Researcher: The target is the bacterial RNA-binding protein KhpA: MVTMEEELIAYIARALVDRPGEVTVTKSPGEGLEILQLRVASEDVGKVIGKHGRIARALRTLLSASAHASQTRYALEIID

The starting antibody Fv, numbered sequentially along each chain, is: VH: DVQLQESGPGLVKPSQSLSLTCSVTGYSITSRGFWNWIRQFPGNKLEWMGYISFGGDLEYNPSLKNRVSITRDTSKNQFFLKLNSVTAEDTARYYCTRQRSAIMYWGQGTLVTVSA VL: DIVMTQSQKFMSTSVGDRVSITCKASQNVVYELAWYQQKPGQSPKLLIYSALVRHTGVPDRFTGSGSGTDFTLTINNMKSEDLADYFCQQRWDYPLTFGAGTKLELK

Predicted structure:
């Protein structure tokens, strides 16, 4: 089952990368915190992290705002 | 497994440059990860100095101003720290690290003493 | 720069105790906080990432809690091998910054 937060992160990541077909978002279940694991092609990792980590921080901010509305706690990991 | 090993002179005179090498085995520094230098002062305070990314992008701690530079030699799978105009306040244990996602891998660290 | 404050530099404890080490960030870092353990002569070892998640191989007696600006590392049933320095570190913004550390000592 894919949540709105998974779809949001995947949608944005696909818009940022050169190989959108290699973007996946999976959820690692946990107690009190859900970890969204974003995977992209190796050459695209820099595009989802961004200079000074700015893109990654923006993704985490959006996720935090969405989690407030859904009352679920999310953290983002950008995986190779 | 990734292994990181720092090397370089353990003693540097004031006003000179500190130069260190991180030799990486088990993983290519151009594949993935952020390759950092972090130092630990007497009294245990840790300071992130900067990174060079797998793609060659650089980021430096502003507190070091223009004294720091990080470079790499991809053919030797090594990256380097140069810190200019050192003083006794730069005496520390210097670590090279690899950050990949939330996980940071640390070398053993090398002690550098700045003394006349 | 985000300042990470560990208000207790030393904590006295006994084997079997529950120990709580605190860390405060000068601004909201959401869950982007890690805890490290460091023993003399060794490099730091990751215990907890994303504020709450134990790294592979870390005993379940280590628990991370908190979010935003206030974070806690709790050691349940403290063991002698847990005597070490503990550091928090934020990854929300550059430069990456660390707390000054908390040393656990025997009473």
């Amino acid at each position: 089952m894919v949540t709105m937060e998974e779809e949001l992160i995947a949608y944005i990541a696909r818009a940022l990368v050169d190989r959108p077909g290699e973007v996946t978002v999976t959820k690692s279940p946990g107690e009190g915190l859900e970890i969204l694991q974003l995977r992209v092609a190796s050459e695209d990792v820099g595009k989802v992290i961004g200079k000074h980590g700015r893109i990654a921080r923006a993704l985490r901010t959006l996720l935090s705002a969405s989690a407030h509305a859904s009352q679920t706690r999310y953290a983002l990991e950008i995986i190779d | 497994d990734v292994q990181l090993q720092e090397s370089g002179p353990g003693l540097v005179k004031p006003s000179q440059s500190l130069s260190l090498t991180c030799s990486v085995t088990g993983y290519s520094i151009t594949s993935r990860g952020f390759w950092n230098w972090i130092r630990q002062f007497p009294g245990n305070k840790l300071e992130w100095m900067g990174y060079i990314s797998f793609g060659g992008d650089l980021e430096y701690n502003p507190s070091l101003k223009n004294r720091v530079s990080i470079t790499r030699d991809t053919s030797k799978n090594q990256f380097f720290l140069k810190l200019n105009s050192v003083t006794a306040e730069d005496t520390a244990r210097y670590y090279c690290t690899r950050q990949r996602s939330a996980i940071m891998y640390w070398g053993q660290g090398t002690l550098v003493t700045v003394s006349a | 720069d985000i300042v990470m404050t560990q208000s207790q530099k030393f904590m006295s404890t006994s084997v079997g105790d529950r120990v709580s080490i605190t860390c405060k960030a000068s601004q909201n870092v959401v869950y982007e906080l890690a805890w490290y353990q460091q023993k003399p002569g060794q490099s730091p070892k990751l215990l907890i990432y994303s504020a709450l998640v134990r790294h592979t191989g870390v005993p379940d007696r280590f628990t991370g809690s908190g979010s935003g600006t206030d974070f806690t590392l709790t050691i349940n049933n403290m063991k002698s091998e847990d005597l070490a320095d503990y550091f928090c570190q934020q990854r929300w913004d550059y430069p990456l910054t660390f707390g000054a550390g908390t040393k656990l000592e025997l009473k």

Modeller: All structures and binding effects here are computed rather than measured, so they may be mistaken.

Researcher: The first candidate puts arginine in place of VL Tyr31, which lies against KhpA's Leu33 and Arg73 and hydrogen-bonds to the latter. What happens?

Modeller: It is predicted to bind far worse, with no reliable placement on the target. Arginine probably gives up the ring's packing while bringing positive charge up to Arg73. The starting sequence remains the working design.

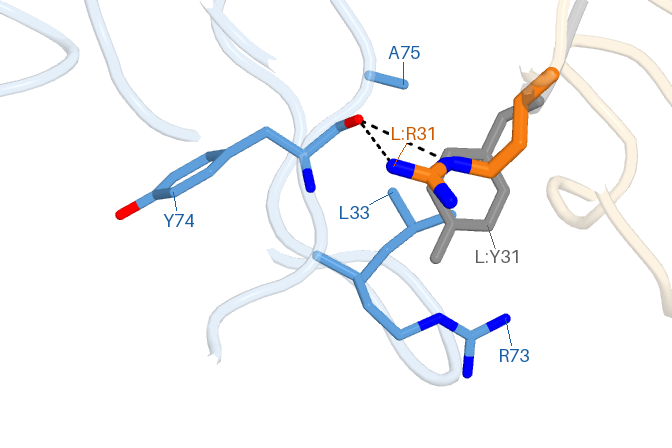
Arginine (orange) in place of VL Tyr31 (gray), with KhpA's Leu33 and Arg73 (blue). Here and below, any dashes link polar atoms that lie close in one sampled model; the description keeps to bonds found in a majority of the models.

Researcher: What about glutamine in place of both VL Leu52 and VL Asp93? The leucine touches target Leu33, and the aspartate forms a salt bridge with target Arg57.

Modeller: The pair is predicted to be severely damaging, and the complex becomes uncertain. Lost nonpolar contact or lost charge pairing could be responsible, but this candidate cannot separate them.

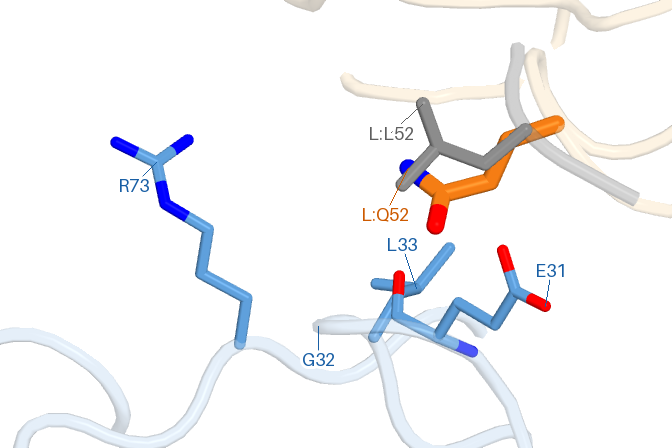
Glutamine in place of VL Leu52, with KhpA's Glu31, Gly32, Leu33 and Arg73.

Researcher: Suppose arginine in place of VL Tyr31, by target Leu33 and Arg73, comes with glycine in place of VL Arg91, which sits near the like-charged target Arg60?

Modeller: That is a much poorer predicted binder, without a dependable structure. Any repulsion that glycine relieves seems insufficient to offset the mutation at VL 31.

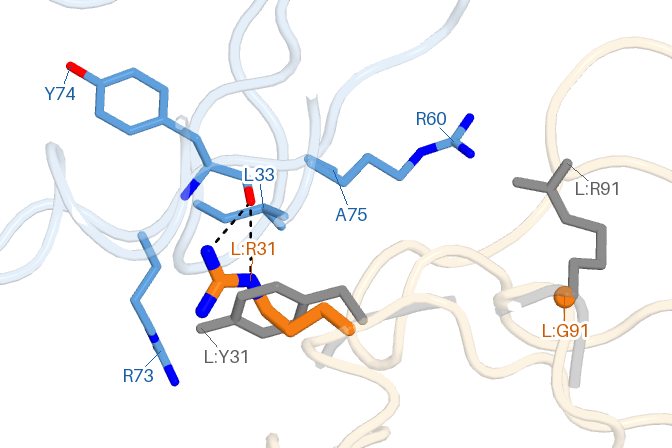
Arginine in place of VL Tyr31 and glycine in place of VL Arg91, with KhpA's Leu33, Arg60 and Arg73.

Researcher: And tyrosine in place of VH Phe34, which rests on target Ile49 from CDR-H1?

Modeller: This is predicted to bind better and becomes the working design. The ring keeps Ile49 and also reaches target Asp80. The backbone of VH Ser101 gains a hydrogen bond to Asp80, while VH Arg32 loses its bond to that residue's backbone. A ring with a polar tip plausibly suits this border between nonpolar and charged surface.

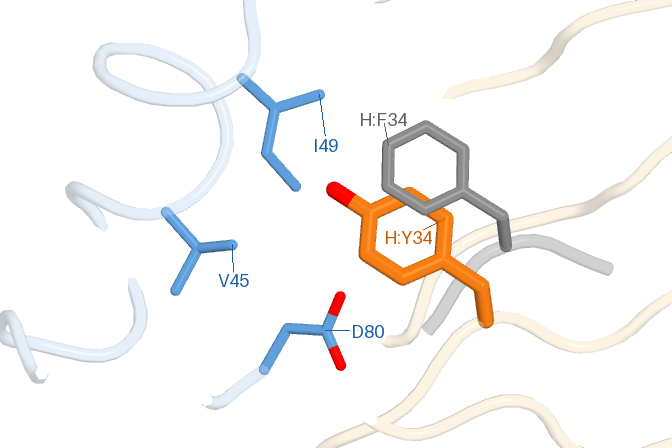
Tyrosine in place of VH Phe34, with KhpA's Val45, Ile49 and Asp80.

Researcher: How does phenylalanine fare in place of VL Leu52? In this design, the CDR-L2 leucine only grazes target Glu31, Gly32 and Leu33.

Modeller: By the model, it is far less likely to bind. There is no trustworthy arrangement to inspect, but a rigid aromatic ring may be too bulky here.

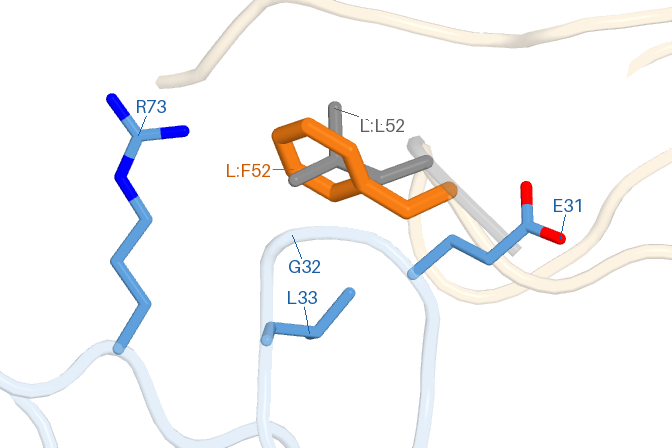
Phenylalanine in place of VL Leu52, with KhpA's Glu31, Gly32 and Leu33.

Researcher: Take histidine in place of VH Ser31 with proline in place of VH Ala102. The serine brushes target Ser42, and the alanine's backbone hydrogen-bonds to target Glu77.

Modeller: Together they are predicted to be very damaging, leaving the binding geometry unresolved. Proline lacks the amide hydrogen for that bond and could also reshape CDR-H3, though histidine may share the blame.

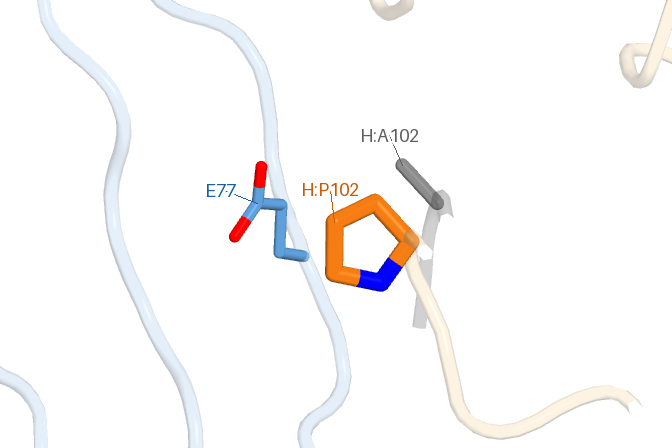
Proline in place of VH Ala102, with KhpA's Glu77.

Researcher: What of glutamine in place of VH Ser101, which hydrogen-bonds to target Glu77 and, through its backbone, to target Asp80?

Modeller: Predicted binding is much worse, and no convincing complex emerges. The loop probably lies too close to KhpA to accommodate a longer side chain, even a polar one.

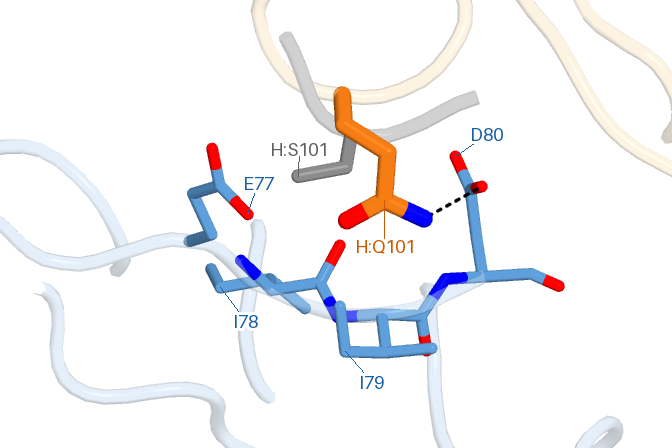
Glutamine in place of VH Ser101, with KhpA's Glu77, Ile78, Ile79 and Asp80.

Researcher: Next is leucine in place of VL Val30, a CDR-L1 residue that scarcely reaches target Ser64.

Modeller: The mutation is predicted to be advantageous and joins the working design. Leucine settles against target Arg60 and Ser64, and elsewhere VH Ser101 gains packing with target Glu77. The extra carbon likely closes a gap that valine leaves open.

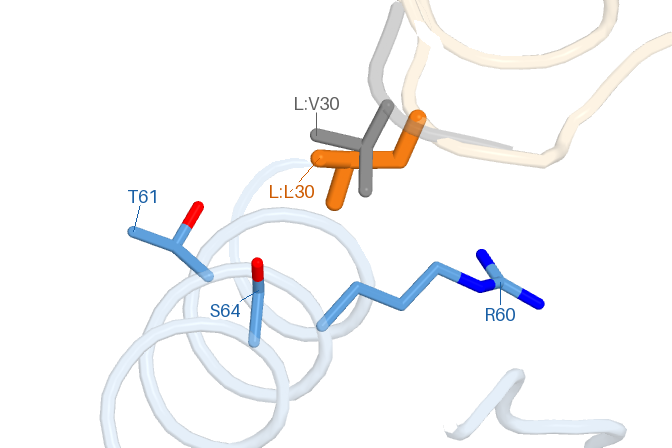
Leucine in place of VL Val30, with KhpA's Arg60, Thr61 and Ser64.

Researcher: And isoleucine in place of VH Tyr34, which contacts target Ile49 and Asp80?

Modeller: That makes a poorer predicted binder, so tyrosine stays. Isoleucine has no consistent contact with KhpA. VH Arg100 trades packing against Asp80 for a salt bridge, while hydrogen bonds disappear between VH Ser101 and Asp80 and between VH Arg32 and target Ser42. The position seems to need an aromatic ring's reach.

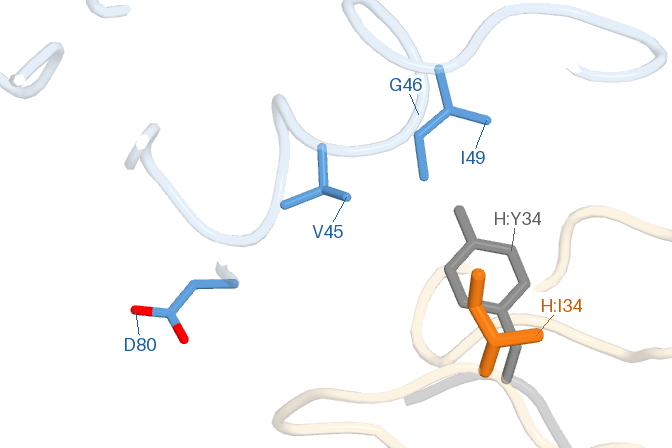
Isoleucine in place of VH Tyr34, with KhpA's Val45, Ile49 and Asp80.

Researcher: VL Glu32 lies against target Arg60 in a salt bridge. What does glutamine in place of Glu32 do?

Modeller: It is predicted to be tolerated, with no real gain, so the working design keeps glutamate. Glutamine still lies against Arg60 and hydrogen-bonds to it, which may substitute for the charge pairing. VH Ser101 loses its packing with target Glu77, and VL Trp92 its backbone bond to target Arg57, apparently at little cost.

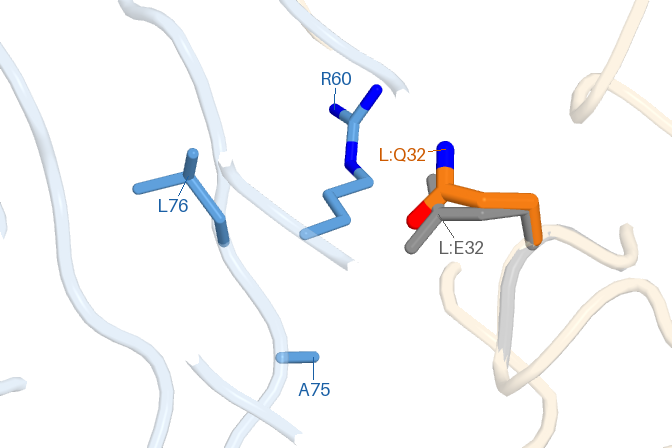
Glutamine in place of VL Glu32, with KhpA's Arg60, Ala75 and Leu76.

Researcher: How about leucine in place of VL Tyr49, a framework residue that just skims target Glu77?

Modeller: The candidate is less likely to bind, by the model, and is set aside. Leucine skims Glu77 too, so the contacts don't explain the decline.

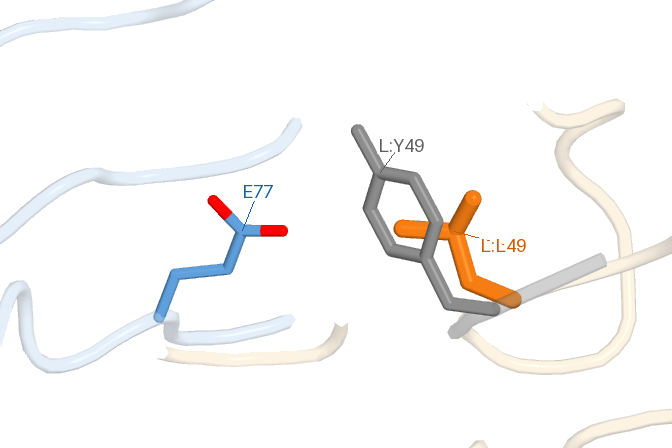
Leucine in place of VL Tyr49, with KhpA's Glu77.

Researcher: Consider aspartate in place of VH Arg32 plus serine in place of VL Leu52. On KhpA, the arginine hydrogen-bonds to Ser42 and the backbones of Val40 and Ile79, and leans on Ser42 and Asp80. The leucine meets target Leu33.

Modeller: This is predicted to bind far worse, and its position on KhpA is unclear. Aspartate may fall short of those partners and repel Asp80, while serine offers Leu33 little nonpolar surface. Either could account for the loss.

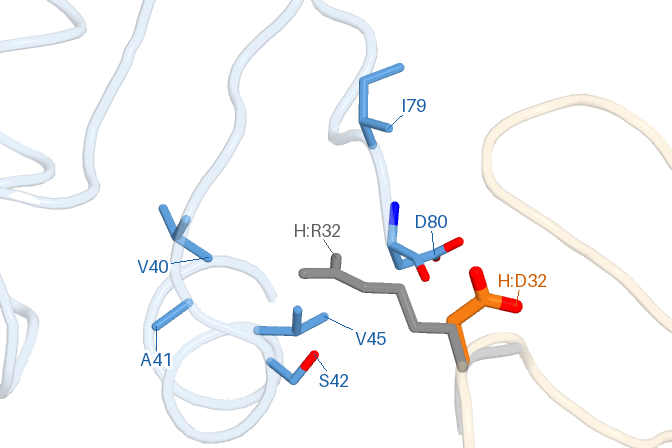
Aspartate in place of VH Arg32, overlaid on the earlier design's pose, with KhpA's Val40, Ser42, Ile79 and Asp80.

Researcher: What about lysine in place of VH Gln99 with methionine in place of VL Trp92? The glutamine hardly meets target Asp80. The tryptophan covers target Arg57 and Arg60, and its backbone hydrogen-bonds to Arg57.

Modeller: This is a better predicted binder, and both mutations enter the working design. Lysine remains at the fringe of Asp80, and methionine rests on Arg57 alone. VH Ser101 gains a hydrogen bond to Asp80's backbone and loses that to target Glu77, while VH Arg32 lets go of target Val40. VL Arg91 is also no longer close to Arg60. A better charge balance may be the reason, but neither mutation can be credited separately.

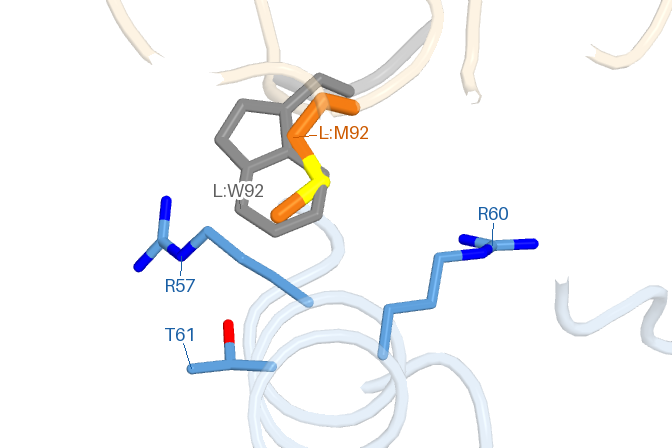
Methionine in place of VL Trp92, with KhpA's Arg57, Arg60 and Thr61.

Researcher: Now histidine in place of VH Phe54, which touches target Ser42 and Val45, along with phenylalanine in place of VL Leu30, which touches target Arg60 and Ser64?

Modeller: The combination is predicted to be damaging and is dropped. Histidine keeps Val45 and hydrogen-bonds to Ser42, while phenylalanine keeps Ser64 but exchanges Arg60 for target Thr61. Among other shifts, VH Tyr34 moves from target Ile49 to Val45, and VL Tyr31 loses its bond to target Arg73. The added hydrogen bonds perhaps fail to repay the disturbed packing, whichever mutation causes it.

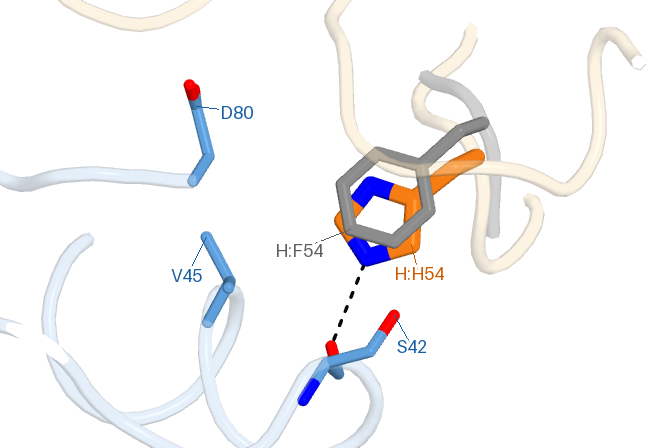
Histidine in place of VH Phe54, with KhpA's Ser42, Val45 and Asp80.

Researcher: What happens with asparagine in place of VL Asp93, the CDR-L3 residue salt-bridged to target Arg57?

Modeller: Predicted binding is about the same, and aspartate stays. Asparagine only brushes Arg57, but VH Arg100 gains a salt bridge with target Asp80 and VL Val53 meets target Ile35, which may compensate.

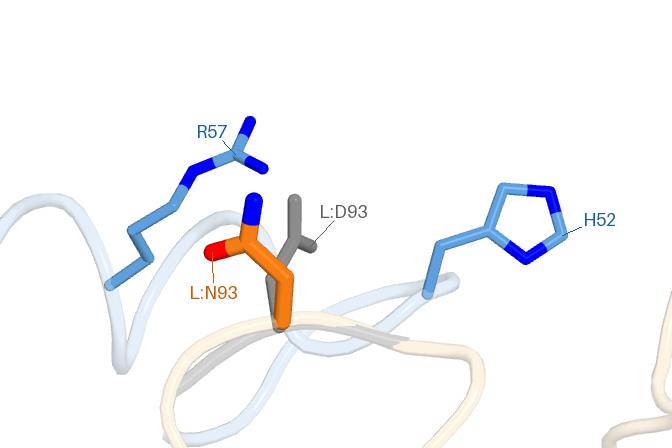
Asparagine in place of VL Asp93, with KhpA's His52 and Arg57.

Researcher: And glutamine in place of VL Leu30, against target Arg60 and Ser64?

Modeller: It is predicted to bind worse than the working design. Glutamine touches Arg60 and hydrogen-bonds to its backbone but loses Ser64. Although contacts form elsewhere, including VL Met92 with Arg60, leucine's nonpolar fit against this helix seems to be worth more.

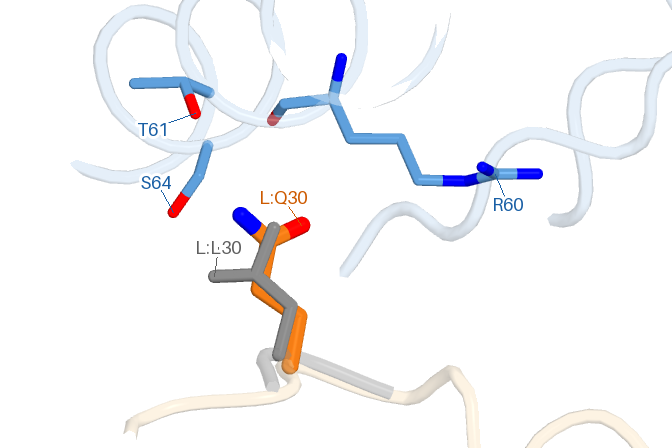
Glutamine in place of VL Leu30, with KhpA's Arg60, Thr61 and Ser64.

Researcher: How does isoleucine do in place of VL Leu52, which sits on target Leu33?

Modeller: It is about equally likely to bind, by the model, so leucine is retained. Isoleucine preserves the Leu33 contact, though VH Ser101 loses packing with target Glu77. An aliphatic side chain of this size appears to be what fits.

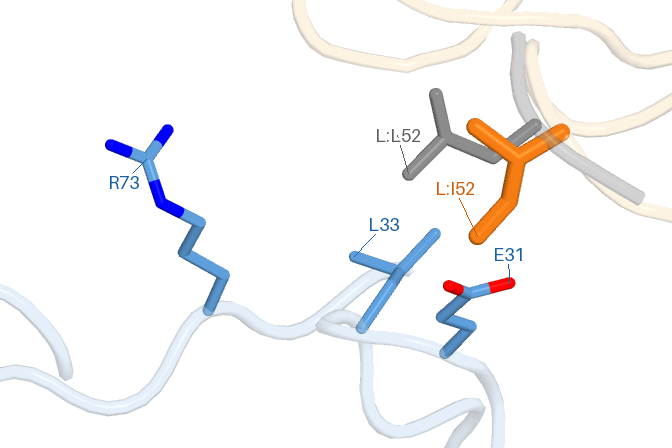
Isoleucine in place of VL Leu52, with KhpA's Glu31, Leu33 and Arg73.

Researcher: What about phenylalanine in place of VL Tyr94, which lies along the target loop at His52 and Gly53?

Modeller: That is predicted to be tolerated without improvement, and is not carried forward. The ring keeps the same partners, and VH Arg100 gains a salt bridge to target Asp80. The hydroxyl seems dispensable here.

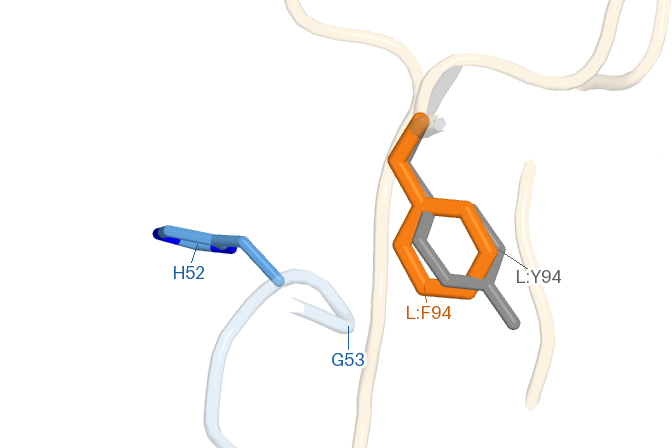
Phenylalanine in place of VL Tyr94, with KhpA's His52 and Gly53.

Researcher: Which design comes out best overall?

Modeller: The one with tyrosine in place of VH Phe34, lysine in place of VH Gln99, leucine in place of VL Val30 and methionine in place of VL Trp92. It is predicted to bind far better than the start, with a confidently modelled interface. Its sequence is: VH: DVQLQESGPGLVKPSQSLSLTCSVTGYSITSRGYWNWIRQFPGNKLEWMGYISFGGDLEYNPSLKNRVSITRDTSKNQFFLKLNSVTAEDTARYYCTRKRSAIMYWGQGTLVTVSA VL: DIVMTQSQKFMSTSVGDRVSITCKASQNVLYELAWYQQKPGQSPKLLIYSALVRHTGVPDRFTGSGSGTDFTLTINNMKSEDLADYFCQQRMDYPLTFGAGTKLELK

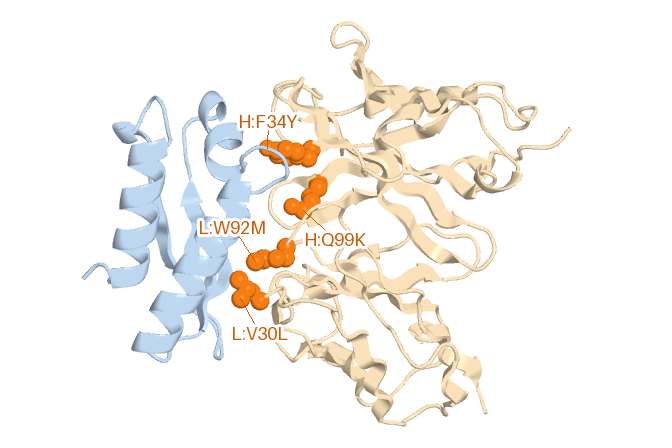
The whole final complex, with KhpA pale blue, the binder pale orange and side chains that differ from the start as orange spheres.

Researcher: So what does KhpA want from a binder?

Modeller: In VH, the predictions favor Tyr34 spanning target Ile49 and Asp80, and a small Ser101 beside target Glu77, Ile79 and Asp80. VH Arg32 meets Asp80, VH Phe54 covers target Ser42 and Val45, and VH Glu59 hydrogen-bonds to target His52, though no candidate isolates their contributions.

In VL, they favor Leu30 against target Arg60 and Ser64, Tyr31 against target Leu33 and Arg73, leucine or isoleucine at 52, and framework Tyr49. Either tyrosine or phenylalanine serves at VL 94. VL Glu32 and Asp93 pair with target Arg60 and Arg57, but each can individually give way to its matching amide. VL Met92 and VH Lys99 are supported only as a pair.

The predictions argue against arginine at VL 31, glutamine at VL 30, isoleucine at VH 34, and extra bulk at VL 52 or VH 101. Less certainly, because the mutations come in pairs, they also disfavor proline at VH 102, aspartate at VH 32 and polar side chains at VL 52.